Reading a minibinder's interface with a GIY-YIG protein

The starting design is a helical minibinder of 86 residues with no well-defined seat on its target, a GIY-YIG domain-containing protein from Gimesia. Nothing here has been measured: structures and effects on binding are all predictions.

The target sequence: MVESRKIEVTALDVKEDDAADNPTEWFVYILRCADNSLYTGITTDLNRRCEQHNAGTASRYTRSRLPVTMVYHEIQATRNVALKRELEIKAMSRKVKEELIESVK

The starting binder: QNEEEEEEALNFISDILYDRLAARFARGEIDEEEAEAELEARLSGEENRLYRRAWNLFVRLFPDESPAELRSLLIEAMREYVAAQQ

Predicted structure:
């Protein structure tokens, strides 16, 4: 989470760092690459993952298209839900992905 | 630390699915049966150590799902990808 553990908490995604039991928050995110392509992935730590991409240690796709900027993210309640959502986003047309990115600005 | 390995396994499997299989299927280079067979071979990890390791980690992340159910999830995602392309 960008603002750390205090900003967005939902009833279904209740997660604290370390506040309740041990559920891990999962995020689905979109990066915009230097060639204007989009990459979708999942992570438990948005900032670390973006840094890994920009360091060239995350994905072959983004490594050849640096630098990348995180332009979208969603929190999901479980790993299974996050995976399904990531696959849904990967299947979207470019236009729909751009609409999704614009919806959070 | 453990969370980082989990992420890597999930992203590795999904990236390979879309980089290697879904695009070829969408372009008509392989049919659905060929794509499913190749996905199963890659996910078994017999020919690729990194794939086998990633798949083994992936399966452990979803203890309530059988490996067959996880393969079905990935195949369905590939079908949805093709449908979204046209």
């Amino acid at each position: 989470m960008v603002e750390s553990r205090k900003i967005e908490v939902t009833a279904l995604d209740v997660k604290e760092d370390d506040a309740a039991d041990n559920p891990t928050e999962w995020f689905v995110y979109i990066l915009r690459c230097a060639d204007n392509s989009l990459y979708t992935g999942i992570t438990t730590d948005l900032n670390r993952r973006c840094e890994q991409h920009n360091a060239g240690t995350a994905s072959r796709y983004t490594r050849s298209r640096l630098p990348v900027t995180m332009v979208y993210h969603e929190i999901q309640a479980t790993r299974n839900v996050a995976l399904k959502r990531e696959l849904e986003i990967k299947a979207m047309s470019r236009k729909v992905k751009e609409e999704l990115i614009e919806s959070v600005k | 630390q453990n969370e980082e390995e989990e992420e890597e396994a999930l992203n590795f499997i999904s990236d390979i699915l879309y980089d290697r299989l879904a695009a070829r299927f969408a372009r008509g280079e392989i049919d659905e049966e060929e794509a499913e067979a190749e996905l199963e071979a890659r996910l078994s990890g017999e020919e690729n150590r990194l794939y086998r390791r990633a798949w083994n980690l992936f399966v452990r992340l979803f203890p309530d799902e059988s490996p067959a159910e996880l393969r079905s999830l990935l195949i369905e995602a590939m079908r949805e990808y093709v449908a979204a392309q046209q």

Mutations are always in the binder. Each mutant is built on the best design so far, called the baseline, and compared with it.

Checked by computation, D19V looks like a downgrade. It replaces a charged side chain in helix 1 with a branched, nonpolar one. Neither version docks reliably, so contacts cannot explain the loss, and the starting design remains the baseline.

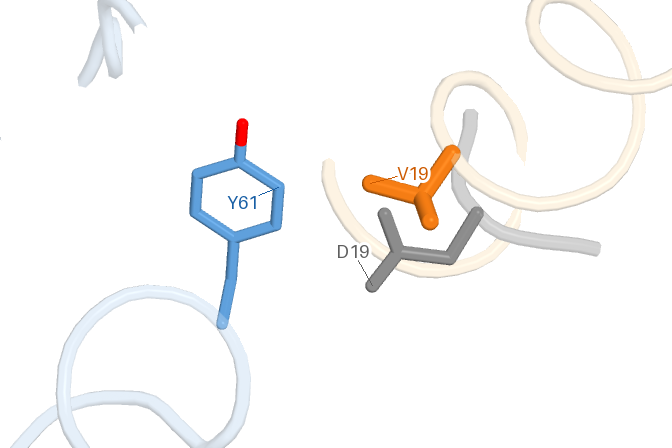
Binder D19V near target Y61, with the old side chain gray, the new one orange and target residues blue. Throughout, dashed lines are the polar contacts of just the one model drawn; the text follows the consensus of the predictions, so the two can differ.

With E3Q/E65L/A77L, the binder is predicted to bind about as before. This mutant does settle into position: Q3 in helix 1 hydrogen-bonds to and rests against target T24, and L77 in helix 4 meets target L87, while L65 in a loop finds no lasting partner. Plausible contacts need not add up to a gain, and the mutations are dropped.

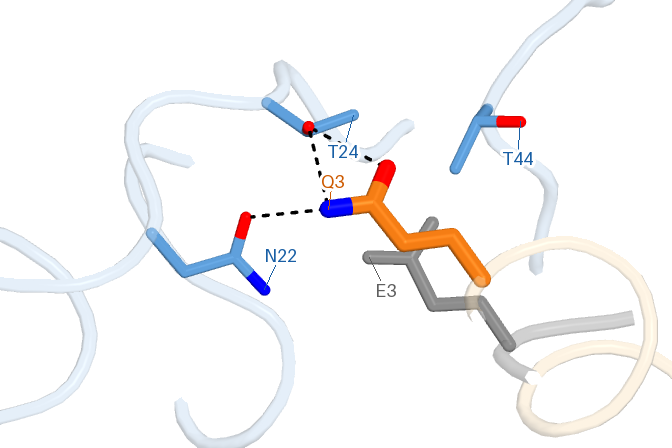
Binder E3Q with target N22, T24 and T44.

If L73I is built in, the target is expected to find an essentially unchanged partner. The helix 4 side chain keeps its size and greasiness and changes only its branching. Placement stays uncertain, and L73 is retained.

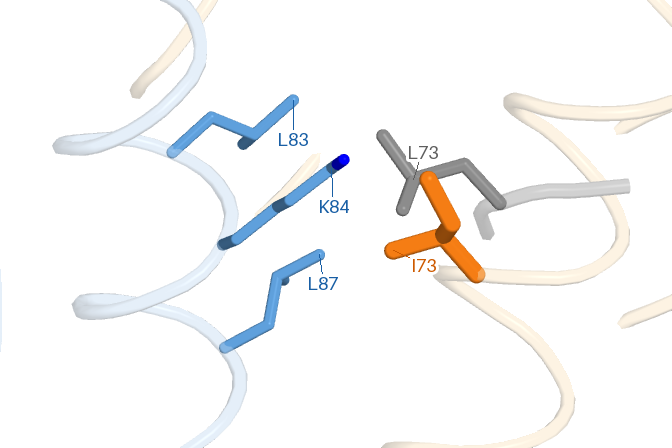
Binder L73I with target L83, K84 and L87.

The E7N/N11L/Y81M mutant looks, as modelled, like a worse binder than the baseline. Helix 1 loses a charge and gains a nonpolar side chain, while helix 4 loses an aromatic ring. The set is discarded, with no dependable structure to show which mutation matters.

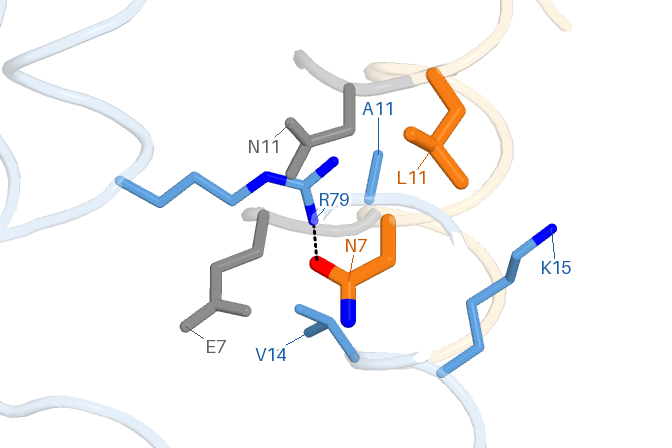
Binder E7N and N11L with target A11, V14, K15 and R79, the old binder overlaid on the new pose.

For L10M/Y18R/L73I, predicted binding underperforms the baseline. Since L73I alone is neutral, suspicion falls on helix 1, with its more flexible methionine and new positive charge. The docking remains unresolved, and none of these mutations is kept.

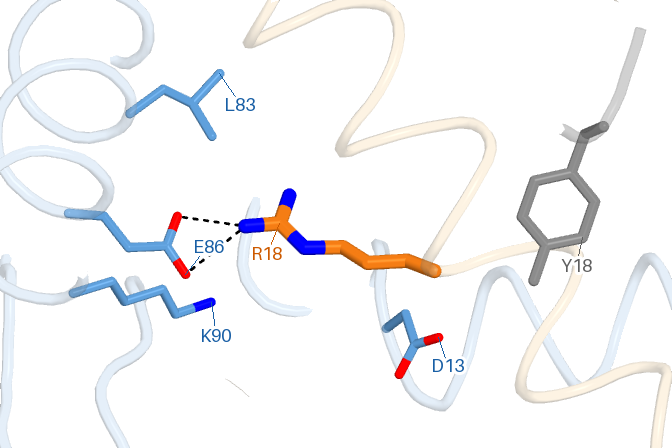
Binder Y18R with target D13, L83, E86 and K90, the old binder overlaid on the new pose.

Y18F is compared with the baseline, and its predicted binding is judged far better. Removing just a hydroxyl from helix 1 gives a defined complex, with F18 lying against target K90. Lysine has a long hydrocarbon stem beneath its charge, which may suit a plain ring better than one whose hydroxyl needs a hydrogen-bonding partner. This mutant becomes the baseline.

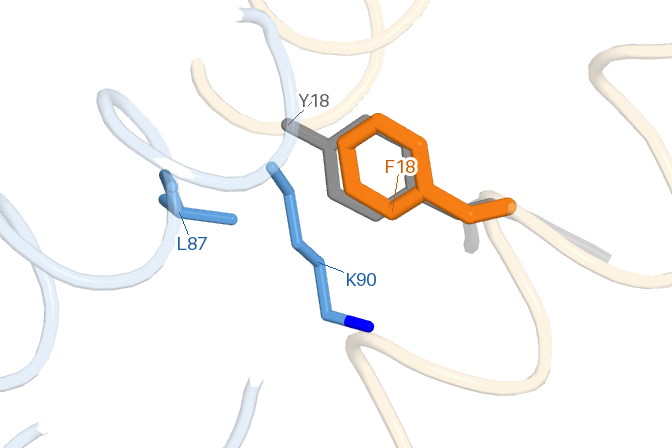
Binder Y18F with target L87 and K90.

On a computed check, E3H looks like an upgrade. E3, near the start of helix 1, hydrogen-bonds to target T24. Histidine preserves that bond and also nestles against target T24 and T44, so the gain plausibly comes from a ring that offers both polar atoms and a packing surface. H3 joins F18 in the baseline.

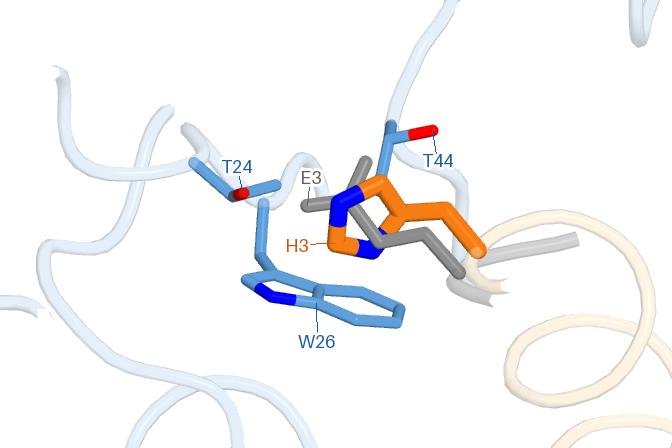
Binder E3H with target T24, W26 and T44.

With D19V on this new background, the binder is predicted to bind less readily. D19 only grazes target Y61, whereas valine sits against it, and binder D15 gains a hydrogen bond to target S59. Those additions do not explain a loss; perhaps the negative charge is useful near target R60. D19 stays.

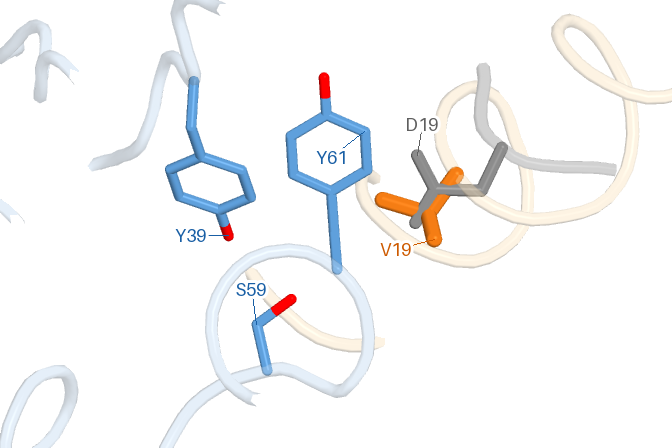
Binder D19V with target Y39, S59 and Y61.

If E65R is introduced, the target is expected to find a looser partner. This loop position gives up a faint contact with target N80, and the binder shifts. Binder E7 and D19 gain salt bridges to target R49 and R60 respectively, and F18 reaches target L87. Meanwhile binder H3, L10 and S14 lose their respective packing against target T44, W26 and K90. The new contacts apparently fail to repay the lost fit, and E65 is kept.

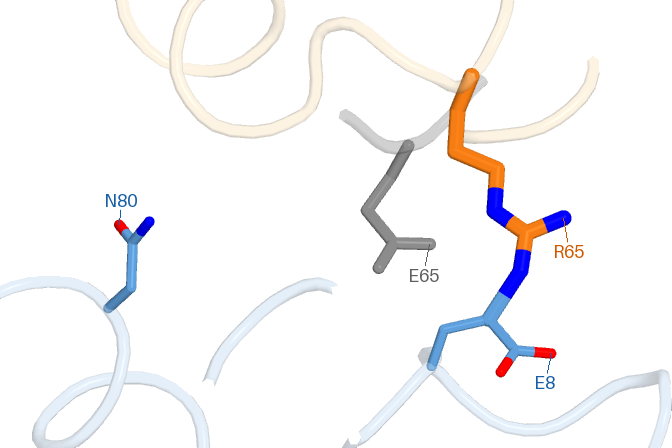
Binder E65R with target E8 and N80.

The Y51R mutant looks, in prediction, like a poorer binder than the baseline. Neither side chain at this helix 3 position holds a contact with the target, so any cause is probably indirect, perhaps in the binder's own fold. The mutation is dropped.

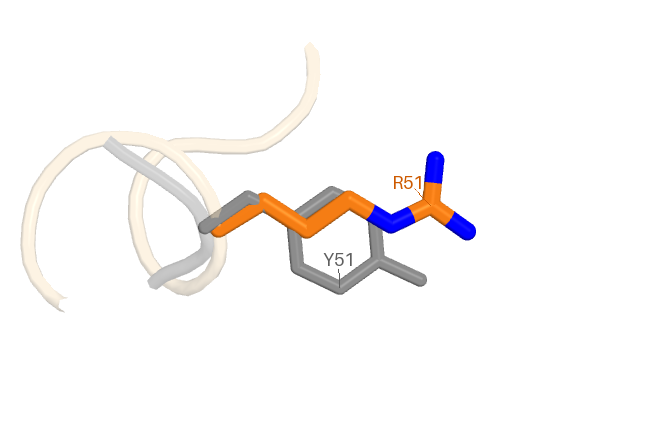
Binder Y51R, with no target residue close enough to draw.

For F58G, computed binding falls far below the baseline. F58 in helix 3 presses against target L83, and with glycine the binder no longer docks reliably. Glycine both removes a nonpolar surface and tends to loosen helices, and either effect could contribute. F58 stays.

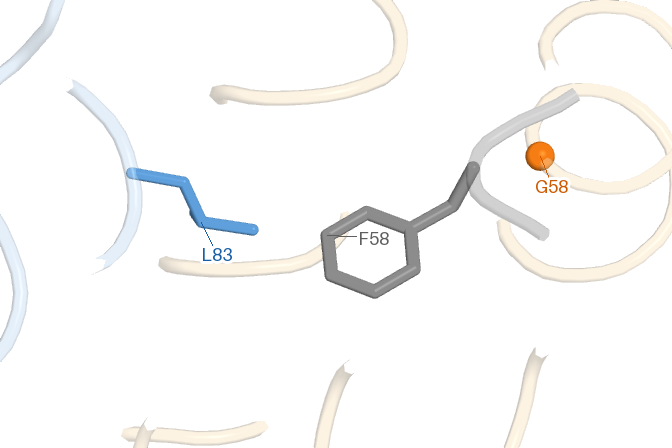
Binder F58G with target L83.

Set against the baseline, E8R/L10M/F12V is judged far worse in predicted binding. Among these helix 1 residues, E8 brushes target R49, L10 fits against target W26, I42 and R79, and F12 has no regular partner. The mutant loses its defined placement and is discarded. Repulsion from target R49, disturbed packing and a weakened helix are all possible, but cannot be separated here.

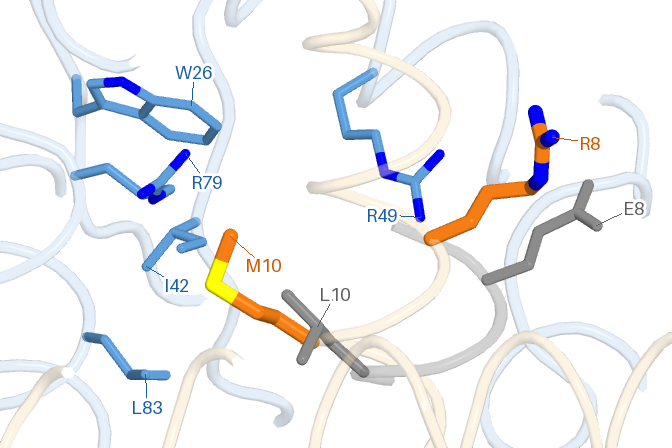
Binder L10M and E8R with target W26, I42, R49, R79 and L83.

Checked in the model, F18L looks like a downgrade. Phenylalanine spans target K90 and A91, while leucine holds only K90. Being nonpolar seems insufficient without the ring's breadth, and F18 remains.

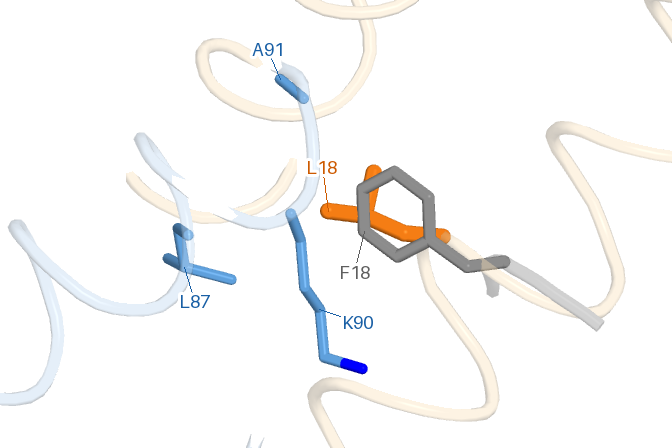
Binder F18L with target L87, K90 and A91.

With L10E, the binder is predicted to bind far less readily. Leucine's fit against target W26, I42 and R79 gives way to an uncertain placement. Although the arginine might seem to invite an acid, the tryptophan and isoleucine probably make this patch too greasy for a charge. L10 is retained.

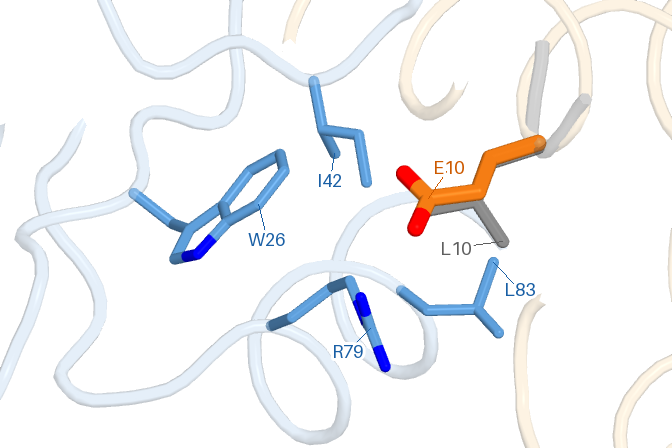
Binder L10E with target W26, I42, R79 and L83.

If S14M/L61M/A77K is built in, the target is expected to find a tighter partner. In helix 1, S14 hydrogen-bonds to target E86 and touches target K90, whereas M14 lies against target L83. In helix 3, M61 keeps leucine's packing with target R79 but loses the backbone hydrogen bond to it. In helix 4, K77 meets target L87 as alanine does. Elsewhere, F18 gains contact with target L87, and binder D15 loses a salt bridge to target K90. Better nonpolar packing may outweigh the polar losses, though no single mutation can take the credit. All three enter the baseline.

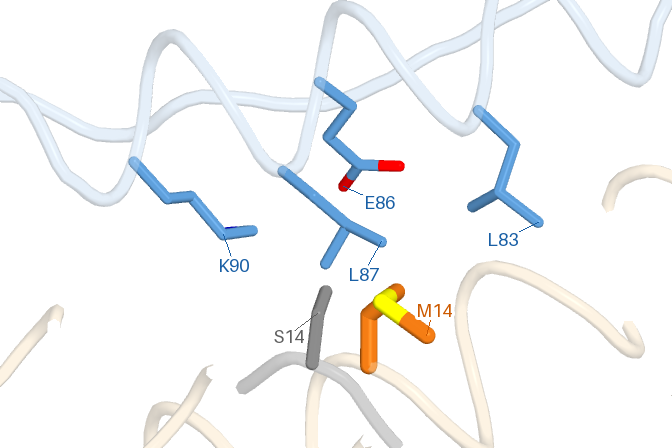
Binder S14M with target L83, E86, L87 and K90.

The F18M mutant looks, as modelled, like a far worse binder than the baseline. Methionine keeps target K90 but lets go of target L87. The binder also moves, parting its L10 from target W26 and its M14 from target L83. This suggests that the rigid ring helps position the whole helix, and F18 stays.

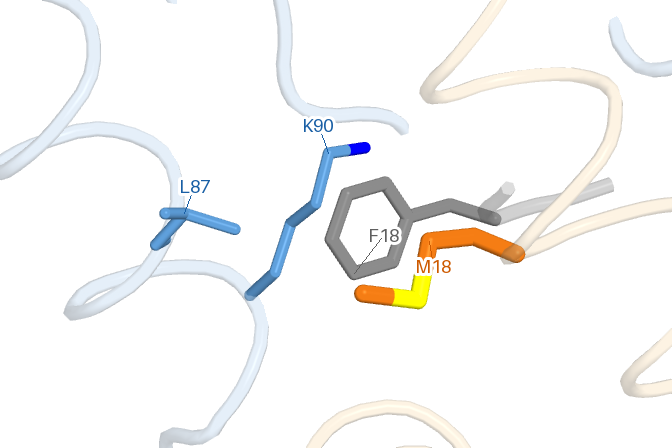
Binder F18M with target L87 and K90.

For D19S, predicted binding trails the baseline by a wide margin. D19 now rests against target Y61, and serine leaves the binder without a clear seat. Both nonpolar valine and polar serine fare worse here, hinting that aspartate's charge matters, although the baseline shows no salt bridge from it. D19 is kept.

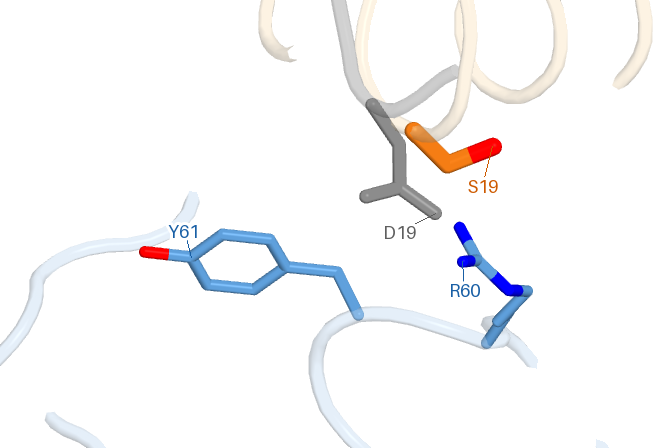
Binder D19S with target R60 and Y61, the mutant overlaid on the earlier design's pose.

E7S is weighed against the baseline, and its computed binding is judged far worse. E7 in helix 1 lies against target W26 and T43, hydrogen-bonds to target T43 and T44, including the T44 backbone, and forms a salt bridge with target R48. Serine presumably lacks the reach and charge to sustain that network. The docking becomes uncertain, and the mutation is dropped.

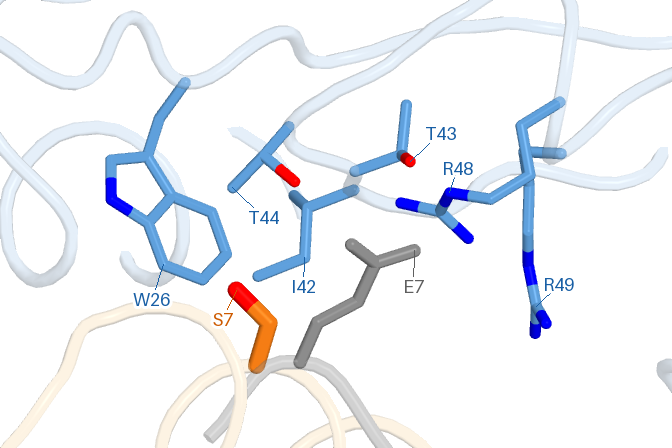
Binder E7S with target W26, I42, T43, T44, R48 and R49, the mutant overlaid on the earlier design's pose.

The best design overall carries E3H/S14M/Y18F/L61M/A77K. It is predicted to bind far better than the start, with a confidently modelled interface.

Its sequence: QNHEEEEEALNFIMDILFDRLAARFARGEIDEEEAEAELEARLSGEENRLYRRAWNLFVRMFPDESPAELRSLLIEKMREYVAAQQ

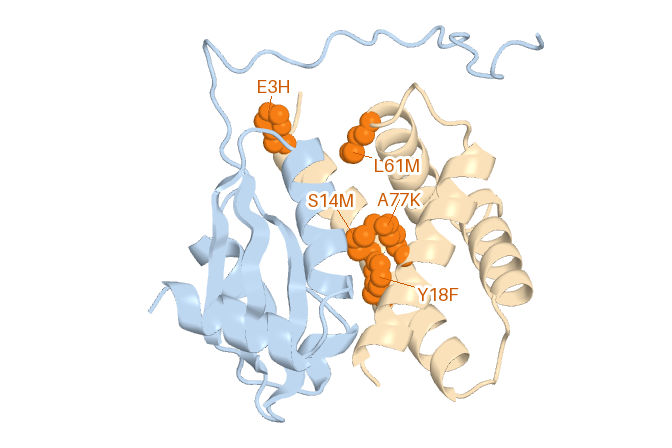
The whole final complex, with the target pale blue, the binder pale orange and side chains that differ from the start as orange spheres.

For this target, the predictions favor an interface carried mainly by binder helix 1. Its early turns call for polar side chains: histidine at position 3 against target T24, and glutamate at 7 reaching target T43, T44 and R48. Binder E4 and E6 add salt bridges to target R48 and R79, and D15 hydrogen-bonds to target Y39, though no mutant tests these. Farther along, aspartate is preferred at 19, beside target Y61.

The other main contacts favor nonpolar surfaces of the proper shape: leucine at 10 against target W26, I42 and R79, phenylalanine at 18 against target L87 and K90, and phenylalanine at 58 against target L83. Binder M14, M61 and K77 are favored as a group, while F62, Y81 and A84 extend the packing along target L83, K90 and A91.

The predictions argue against an acid at binder position 10, serine at 7, glycine at 58, valine or serine at 19, and tyrosine, leucine or methionine at 18. They also disfavor arginine at 51 or 65, even though those positions make little or no contact with the target.